# Reading a nanobody interface with the sulfur carrier protein ThiS

An arginine stands in a loop at the edge of this binding site, just ahead of a strand of hydrophobic side chains. It belongs to the target, the sulfur carrier protein ThiS from Victivallis vadensis.

Target sequence: MKINFNENEYETEAGTTLAAFLAAQKVNTARLILEYNGEVLDPAAELSGIVLNEGDRINAFSLVAGG

Starting nanobody: QVQLVESGGGLVQAGDSLRLSCAASGRILDNYAMAWFRQAPGKEREFVAAISWGEDPTYYADSVRGRFTISKDNAKNTVNLRMNSLKSEDTAIYYCAALALIGEDSPPGGNPENYWGQGTQVTVSS

Residues are numbered sequentially along each chain, not by an antibody scheme. Every structure and outcome here is a computed view of the interface, and none is a laboratory measurement.

The arginine is the target's Arg31. The nanobody's CDR3 initially covers the target's Leu32 to Leu34 and Val40 to Pro43, while CDR2 meets Arg31, Phe61 and Leu63 to Ala65. Each design makes substitutions in the running best, at first the starting nanobody, and is compared with it.

## p.Leu101Phe

What happens when Leu101 in CDR3 becomes phenylalanine?

Predicted binding is greatly reduced. The ring meets the target's Arg31, Leu32, Ile33 and Leu63, just as leucine does, but the binder's Asn114 loses its hydrogen bond to the backbone of target Val40. The rigid ring may fit poorly enough to disturb the loop.

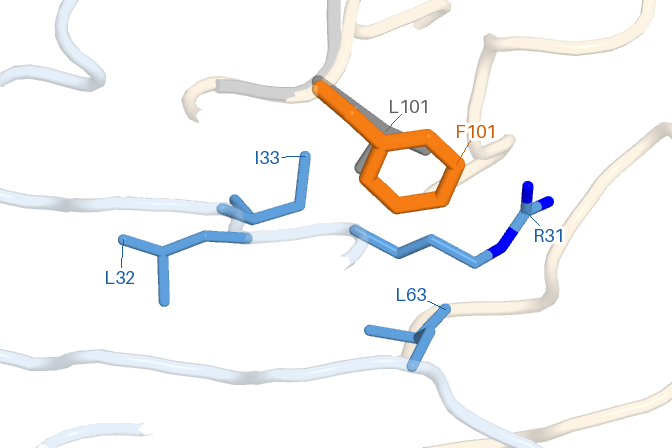
Binder p.Leu101Phe beside target Arg31, Leu32, Ile33 and Leu63, with the old side chain gray, the new one orange and the target's residues blue. The close-ups each come from a single predicted structure, whose polar contacts are dashed; the discussion ignores those that don't recur across predictions.

## p.Ser52His

How does histidine fare in place of Ser52 in CDR2?

Predicted binding is essentially unchanged. Serine only grazes the target's Leu63. Histidine rests against target Arg31, but the binder's Glu55 stops doing so, which suggests an even trade. The starting nanobody remains the running best.

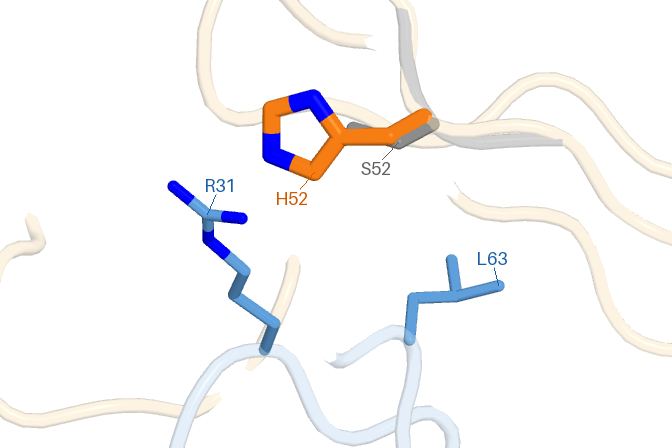
Binder p.Ser52His near target Arg31 and Leu63.

## p.Tyr59Phe and p.Asn114Thr

What follows from phenylalanine at CDR2 position 59 and threonine at CDR3 position 114?

The modelled interface deteriorates sharply. Phenylalanine keeps tyrosine's contact with the target's Phe61. Threonine, however, loses asparagine's hydrogen bond to the target's Val40 backbone, and the binder's Trp116 also leaves Val40. That lost anchoring is a plausible cause, though neither substitution is tested alone.

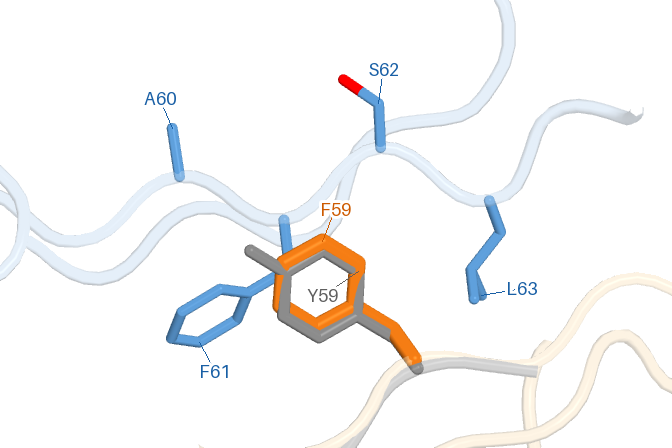
Binder p.Tyr59Phe near target Phe61 and Leu63.

## p.Leu99Tyr

What does tyrosine do at CDR3 position 99?

It is predicted to be very harmful. Leu99 lies against the target's Ile33 and Val40, and with tyrosine the complex cannot be placed reliably. This nonpolar patch probably suits leucine's shape better than a long ring with a polar tip.

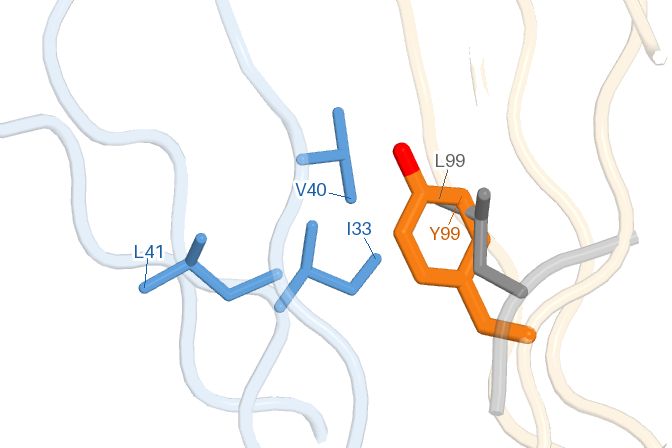
Binder p.Leu99Tyr, overlaid on the earlier pose, near target Ile33, Val40 and Leu41.

## p.Ala50Glu and p.Leu99Met

How do glutamate at CDR2 position 50 and methionine at CDR3 position 99 fare?

They come out far behind in the prediction, with no dependable binding arrangement. Glutamate brings a charge to where Ala50 touches the target's Leu63, while methionine gives up leucine's branched shape against target Ile33 and Val40. Either could be responsible.

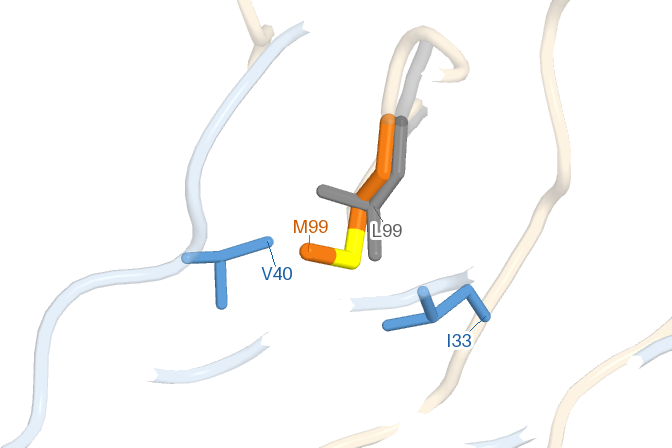
Binder p.Leu99Met, overlaid on the earlier pose, near target Ile33 and Val40.

## p.Ala33Leu

What happens when the binder's Ala33 in CDR1 grows to leucine?

The substitution is predicted to impair binding severely. Alanine only brushes the target's Ile33 and Leu63, and with leucine the docking becomes uncertain. A light contact need not mean there is space to fill.

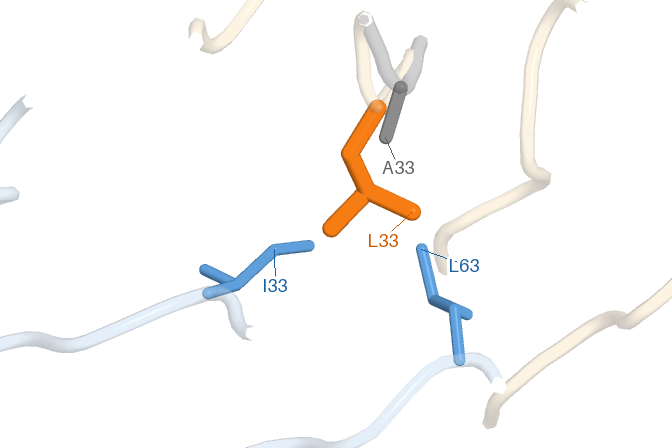
Binder p.Ala33Leu, overlaid on the earlier pose, near target Ile33 and Leu63.

## p.Ile51Val and p.Tyr59Ala

What comes of shrinking both Ile51 and Tyr59 in CDR2?

The modelled interface improves, and this design becomes the running best. Position 51 stays marginal to the target's Leu63. Ala59 only skims target Phe61, where tyrosine rests against it, and the binder's Ala50 loses contact with Leu63. These losses do not explain the gain, and neither substitution can be credited separately.

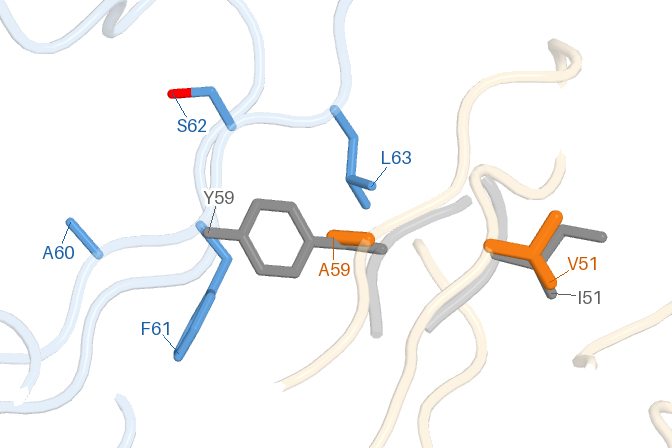
Binder p.Tyr59Ala and p.Ile51Val near target Phe61 and Leu63.

## p.Thr58Ile and p.Gly103Phe

How does the binder respond to isoleucine at CDR2 position 58 and phenylalanine at CDR3 position 103?

Predicted binding is drastically reduced, and no trustworthy pose emerges. Beforehand, Thr58 sits at the fringe of the target's Leu63, and Gly103 just reaches target Thr29 and Ala30. Replacing glycine may crowd or strain the loop, but this pair cannot establish that.

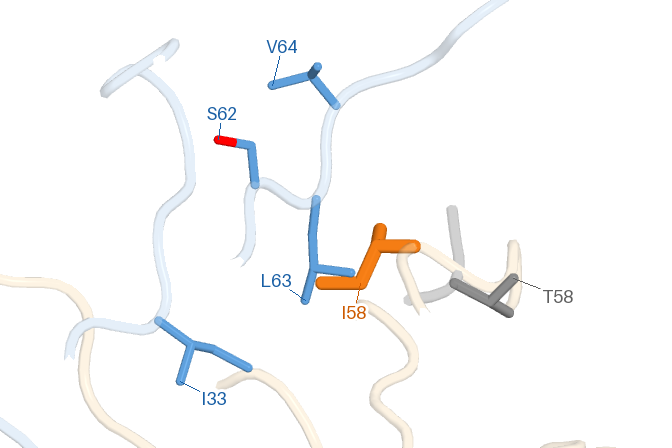
Binder p.Thr58Ile, overlaid on the earlier pose, near target Leu63 and Val64.

## p.Asn31Arg and p.Gly103Lys

What is the effect of arginine at CDR1 position 31 and lysine at CDR3 position 103?

The pair is predicted to be very harmful, leaving the pose unresolved. The binder's Asn31 lies just within reach of the target's Arg31, so a positive charge there could be repelled. This is also another setback involving Gly103, hinting that its small size or flexibility matters.

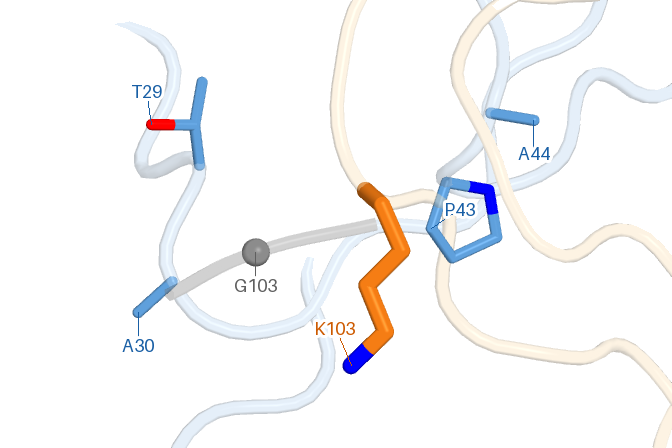
Binder p.Gly103Lys, overlaid on the earlier pose, near target Thr29, Ala30 and Pro43.

## p.Pro57Tyr

How does tyrosine compare with the binder's Pro57 in CDR2?

It is predicted to improve binding and joins the running best. Proline touches the target's Leu63 and Val64, whereas tyrosine also reaches Arg31 and Ala65. In the binder, Ala50 regains target Leu63 and Glu104 forms a salt bridge with target Arg31, although Ile102 leaves target Pro43. The wider reach may help, as may release from proline's backbone constraint.

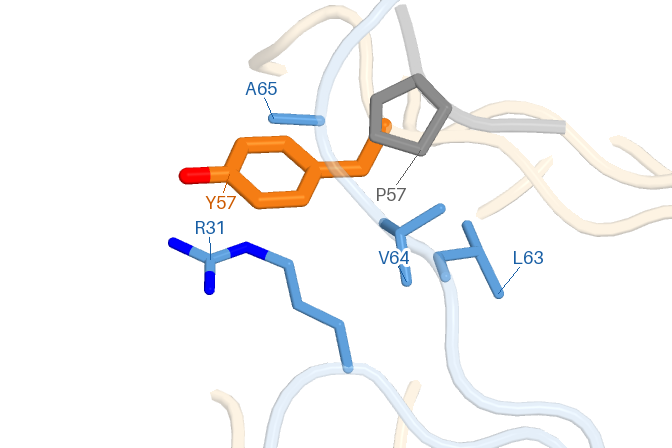
Binder p.Pro57Tyr beside target Arg31, Leu63, Val64 and Ala65.

## p.Ala59Val and p.Asn114Asp

What follows from valine at CDR2 position 59 and aspartate at CDR3 position 114?

The modelled interface deteriorates greatly. The pose shifts, with position 59 moving from the target's Leu63 to Phe61 and the binder's Thr58 losing a backbone hydrogen bond with target Val64. Aspartate lacks asparagine's side-chain donor, and the bond to target Val40 disappears. This echoes the threonine design, though position 59 changes in both.

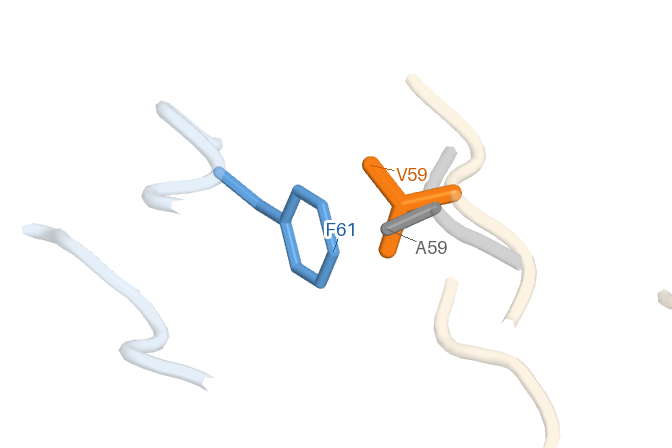
Binder p.Ala59Val near target Phe61, with the old binder overlaid on the new pose.

## p.Thr58Ile and p.Glu104Arg

How do isoleucine at CDR2 position 58 and arginine at CDR3 position 104 fare?

They come out ahead in the prediction, and both enter the running best. Ile58 keeps the backbone hydrogen bond with target Val64 and touches Gly67, while the binder's Asp56 gains a backbone bond with target Gly66. Arg104 still lies against the target's Arg31, but a salt bridge gives way to neighbouring like charges, so charge pairing does not explain the gain.

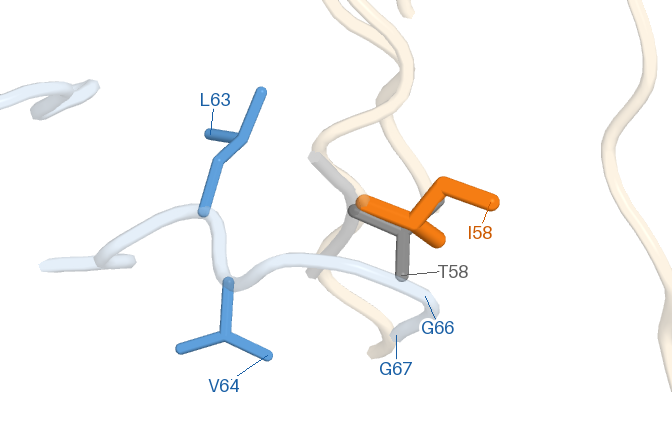
Binder p.Thr58Ile near target Val64, Gly66 and Gly67.

## p.Leu101Gln and p.Arg104Phe

What happens in CDR3 with glutamine at 101 and phenylalanine at 104?

Predicted binding is reduced. Both residues touch the target's Arg31, but polar glutamine gives up leucine's contacts with target Ile33 and Leu63. The binder's Ile102 gains a backbone bond with Arg31, while Asp56 loses its bond with target Gly66. Lost hydrophobic contact is a reasonable suspect, though Phe104 may contribute.

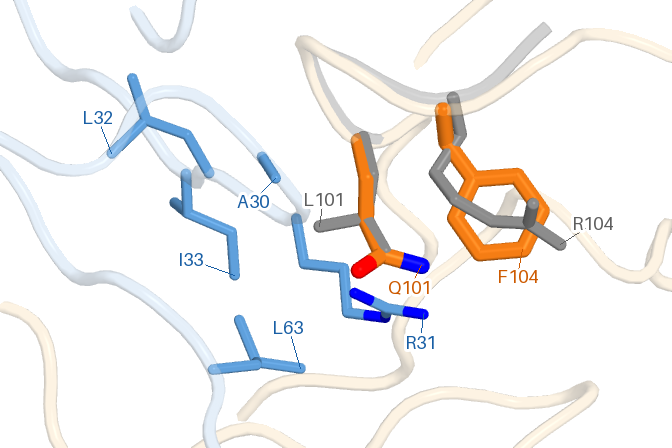
Binder p.Leu101Gln and p.Arg104Phe near target Arg31, Ile33 and Leu63.

## p.Leu101Phe

What does phenylalanine do at CDR3 position 101 in the current running best?

It is again predicted to impair binding severely. The ring trades the target's Ile33 for Leu32, which the binder's Ile102 no longer rests against. Arg104 leaves target Arg31, and Asn114 switches its hydrogen bond from target Val40 to Leu41. The ring seems to unsettle CDR3 in both backgrounds.

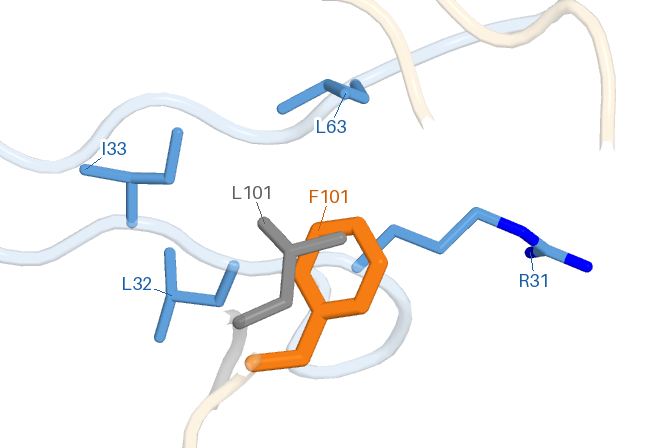
Binder p.Leu101Phe beside target Arg31, Leu32, Ile33 and Leu63.

## p.Glu55Asp and p.Ile58Val

What comes of shortening both Glu55 and Ile58 in CDR2?

The pair is predicted to be harmless but is not carried forward. Asp55 preserves the salt bridge with the target's Arg31. Val58 keeps the backbone bond with target Val64 and loses Gly67, a contact that appears dispensable.

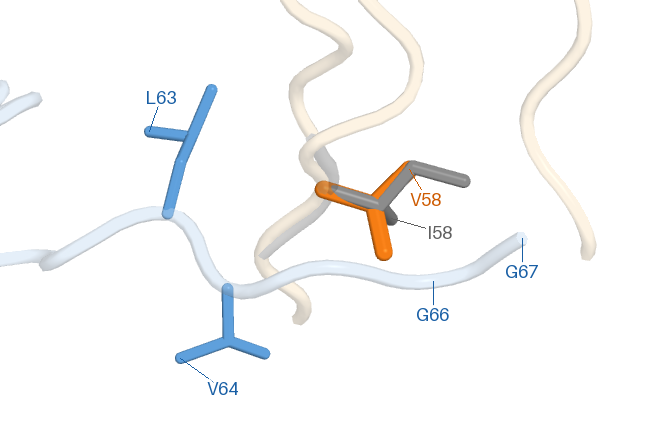
Binder p.Ile58Val near target Val64, Gly66 and Gly67.

## p.Tyr57Asn

How does asparagine compare with Tyr57 in CDR2?

Predicted binding is about the same, so tyrosine stays. Asparagine keeps the target's Arg31, Leu63 and Val64 and adds a hydrogen bond to Arg31. Contact with target Ala65 goes, as does the bond between binder Asp56 and target Gly66. Reaching Arg31 may matter more than having a ring.

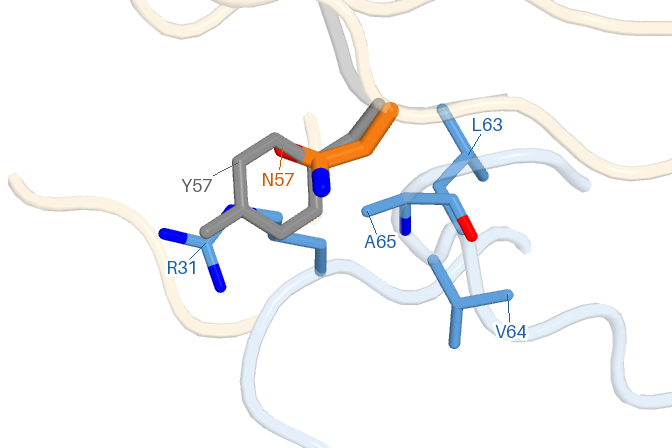
Binder p.Tyr57Asn beside target Arg31, Leu63, Val64 and Ala65.

## p.Ile58Thr

What happens when CDR2 position 58 returns to threonine?

The design comes out about level in the prediction, and isoleucine is retained. Threonine keeps the backbone bond with target Val64 and adds a hydrogen bond to the Gly67 backbone, while the binder's Ala50 leaves target Leu63. This reversal suggests that the earlier paired gain owes more to Arg104, and the earlier paired loss to Phe103.

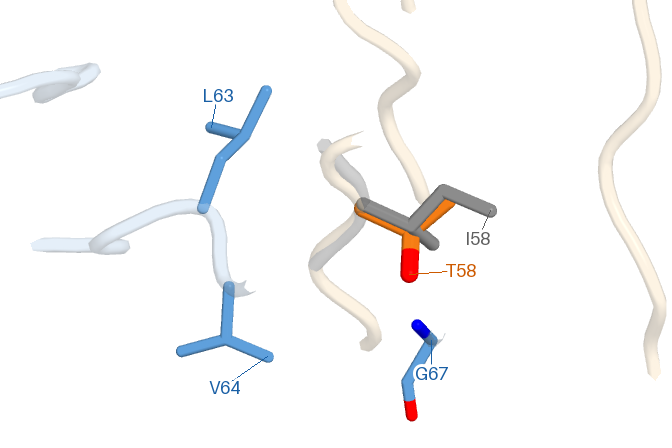
Binder p.Ile58Thr near target Leu63, Val64 and Gly67.

## p.Tyr57Leu and p.Leu101Ala

How do leucine at CDR2 position 57 and alanine at CDR3 position 101 fare?

They come out behind in the prediction. Leu57 keeps tyrosine's partners, but Ala101 abandons the target's Arg31, Ile33 and Leu63 for Pro43. Nearby contacts rearrange, with the binder's Phe47 reaching target Ile33 and Asp56 losing target Gly66. Removing Leu101 is the likelier cause, although it is not isolated.

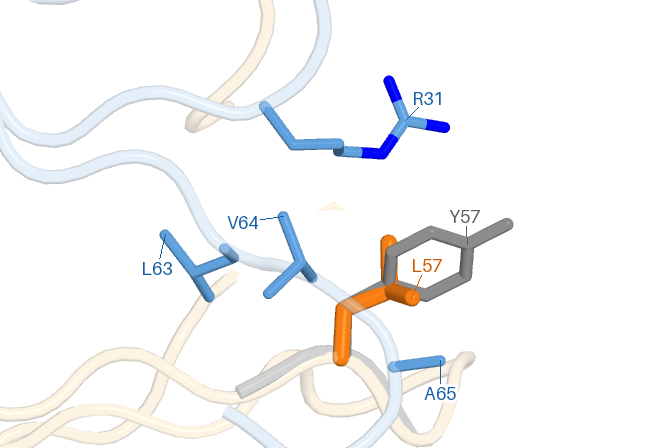
Binder p.Tyr57Leu beside target Arg31, Leu63, Val64 and Ala65.

## The best design

The overall best carries p.Ile51Val, p.Pro57Tyr, p.Thr58Ile, p.Tyr59Ala and p.Glu104Arg. Its interface is confidently modelled, and its predicted binding is greatly improved over the start.

Its sequence: QVQLVESGGGLVQAGDSLRLSCAASGRILDNYAMAWFRQAPGKEREFVAAVSWGEDYIAYADSVRGRFTISKDNAKNTVNLRMNSLKSEDTAIYYCAALALIGRDSPPGGNPENYWGQGTQVTVSS

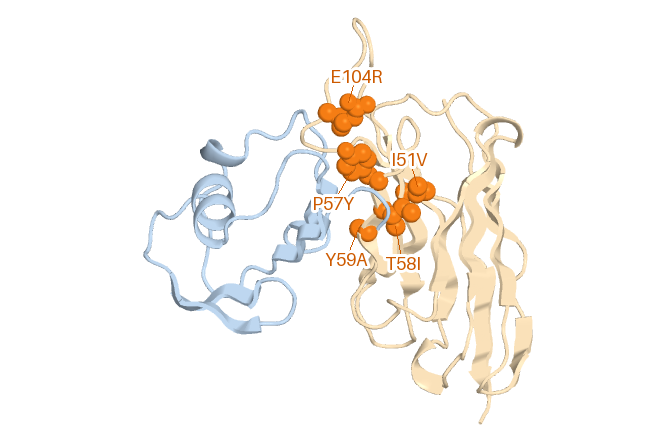
The whole complex, with the target pale blue, the binder pale orange and side chains that differ from the start as orange spheres.

## What this target wants from a binder

The predictions favor medium-sized aliphatic side chains over the target's Ile33, Val40 and Leu63, supplied by the binder's Leu99 and Leu101. They also favor keeping Asn114, which hydrogen-bonds to the target's Val40 backbone. The binder's Ile102 adds a backbone bond with target Leu32, and its framework contributes Phe37 and Trp116 against target Val40, Phe47 against Phe61, and Glu44 paired with Arg57, although these positions are never varied.

In CDR2, the predictions favor tyrosine or asparagine at 57, reaching the target's Arg31, and alanine at 59 together with Val51. Either acidic residue serves at 55. Position 58 bonds to target Val64 through its backbone and accepts isoleucine, valine or threonine. In CDR3, arginine appears preferable to glutamate at 104, so charge alone is a poor guide near target Arg31.

The clearest things to avoid are aromatic rings at binder positions 99 and 101 and leucine at 33. On the weaker evidence of paired substitutions, the predictions also discourage a polar or tiny residue at 101, a charge at 50, and replacing Gly103 or Asn114.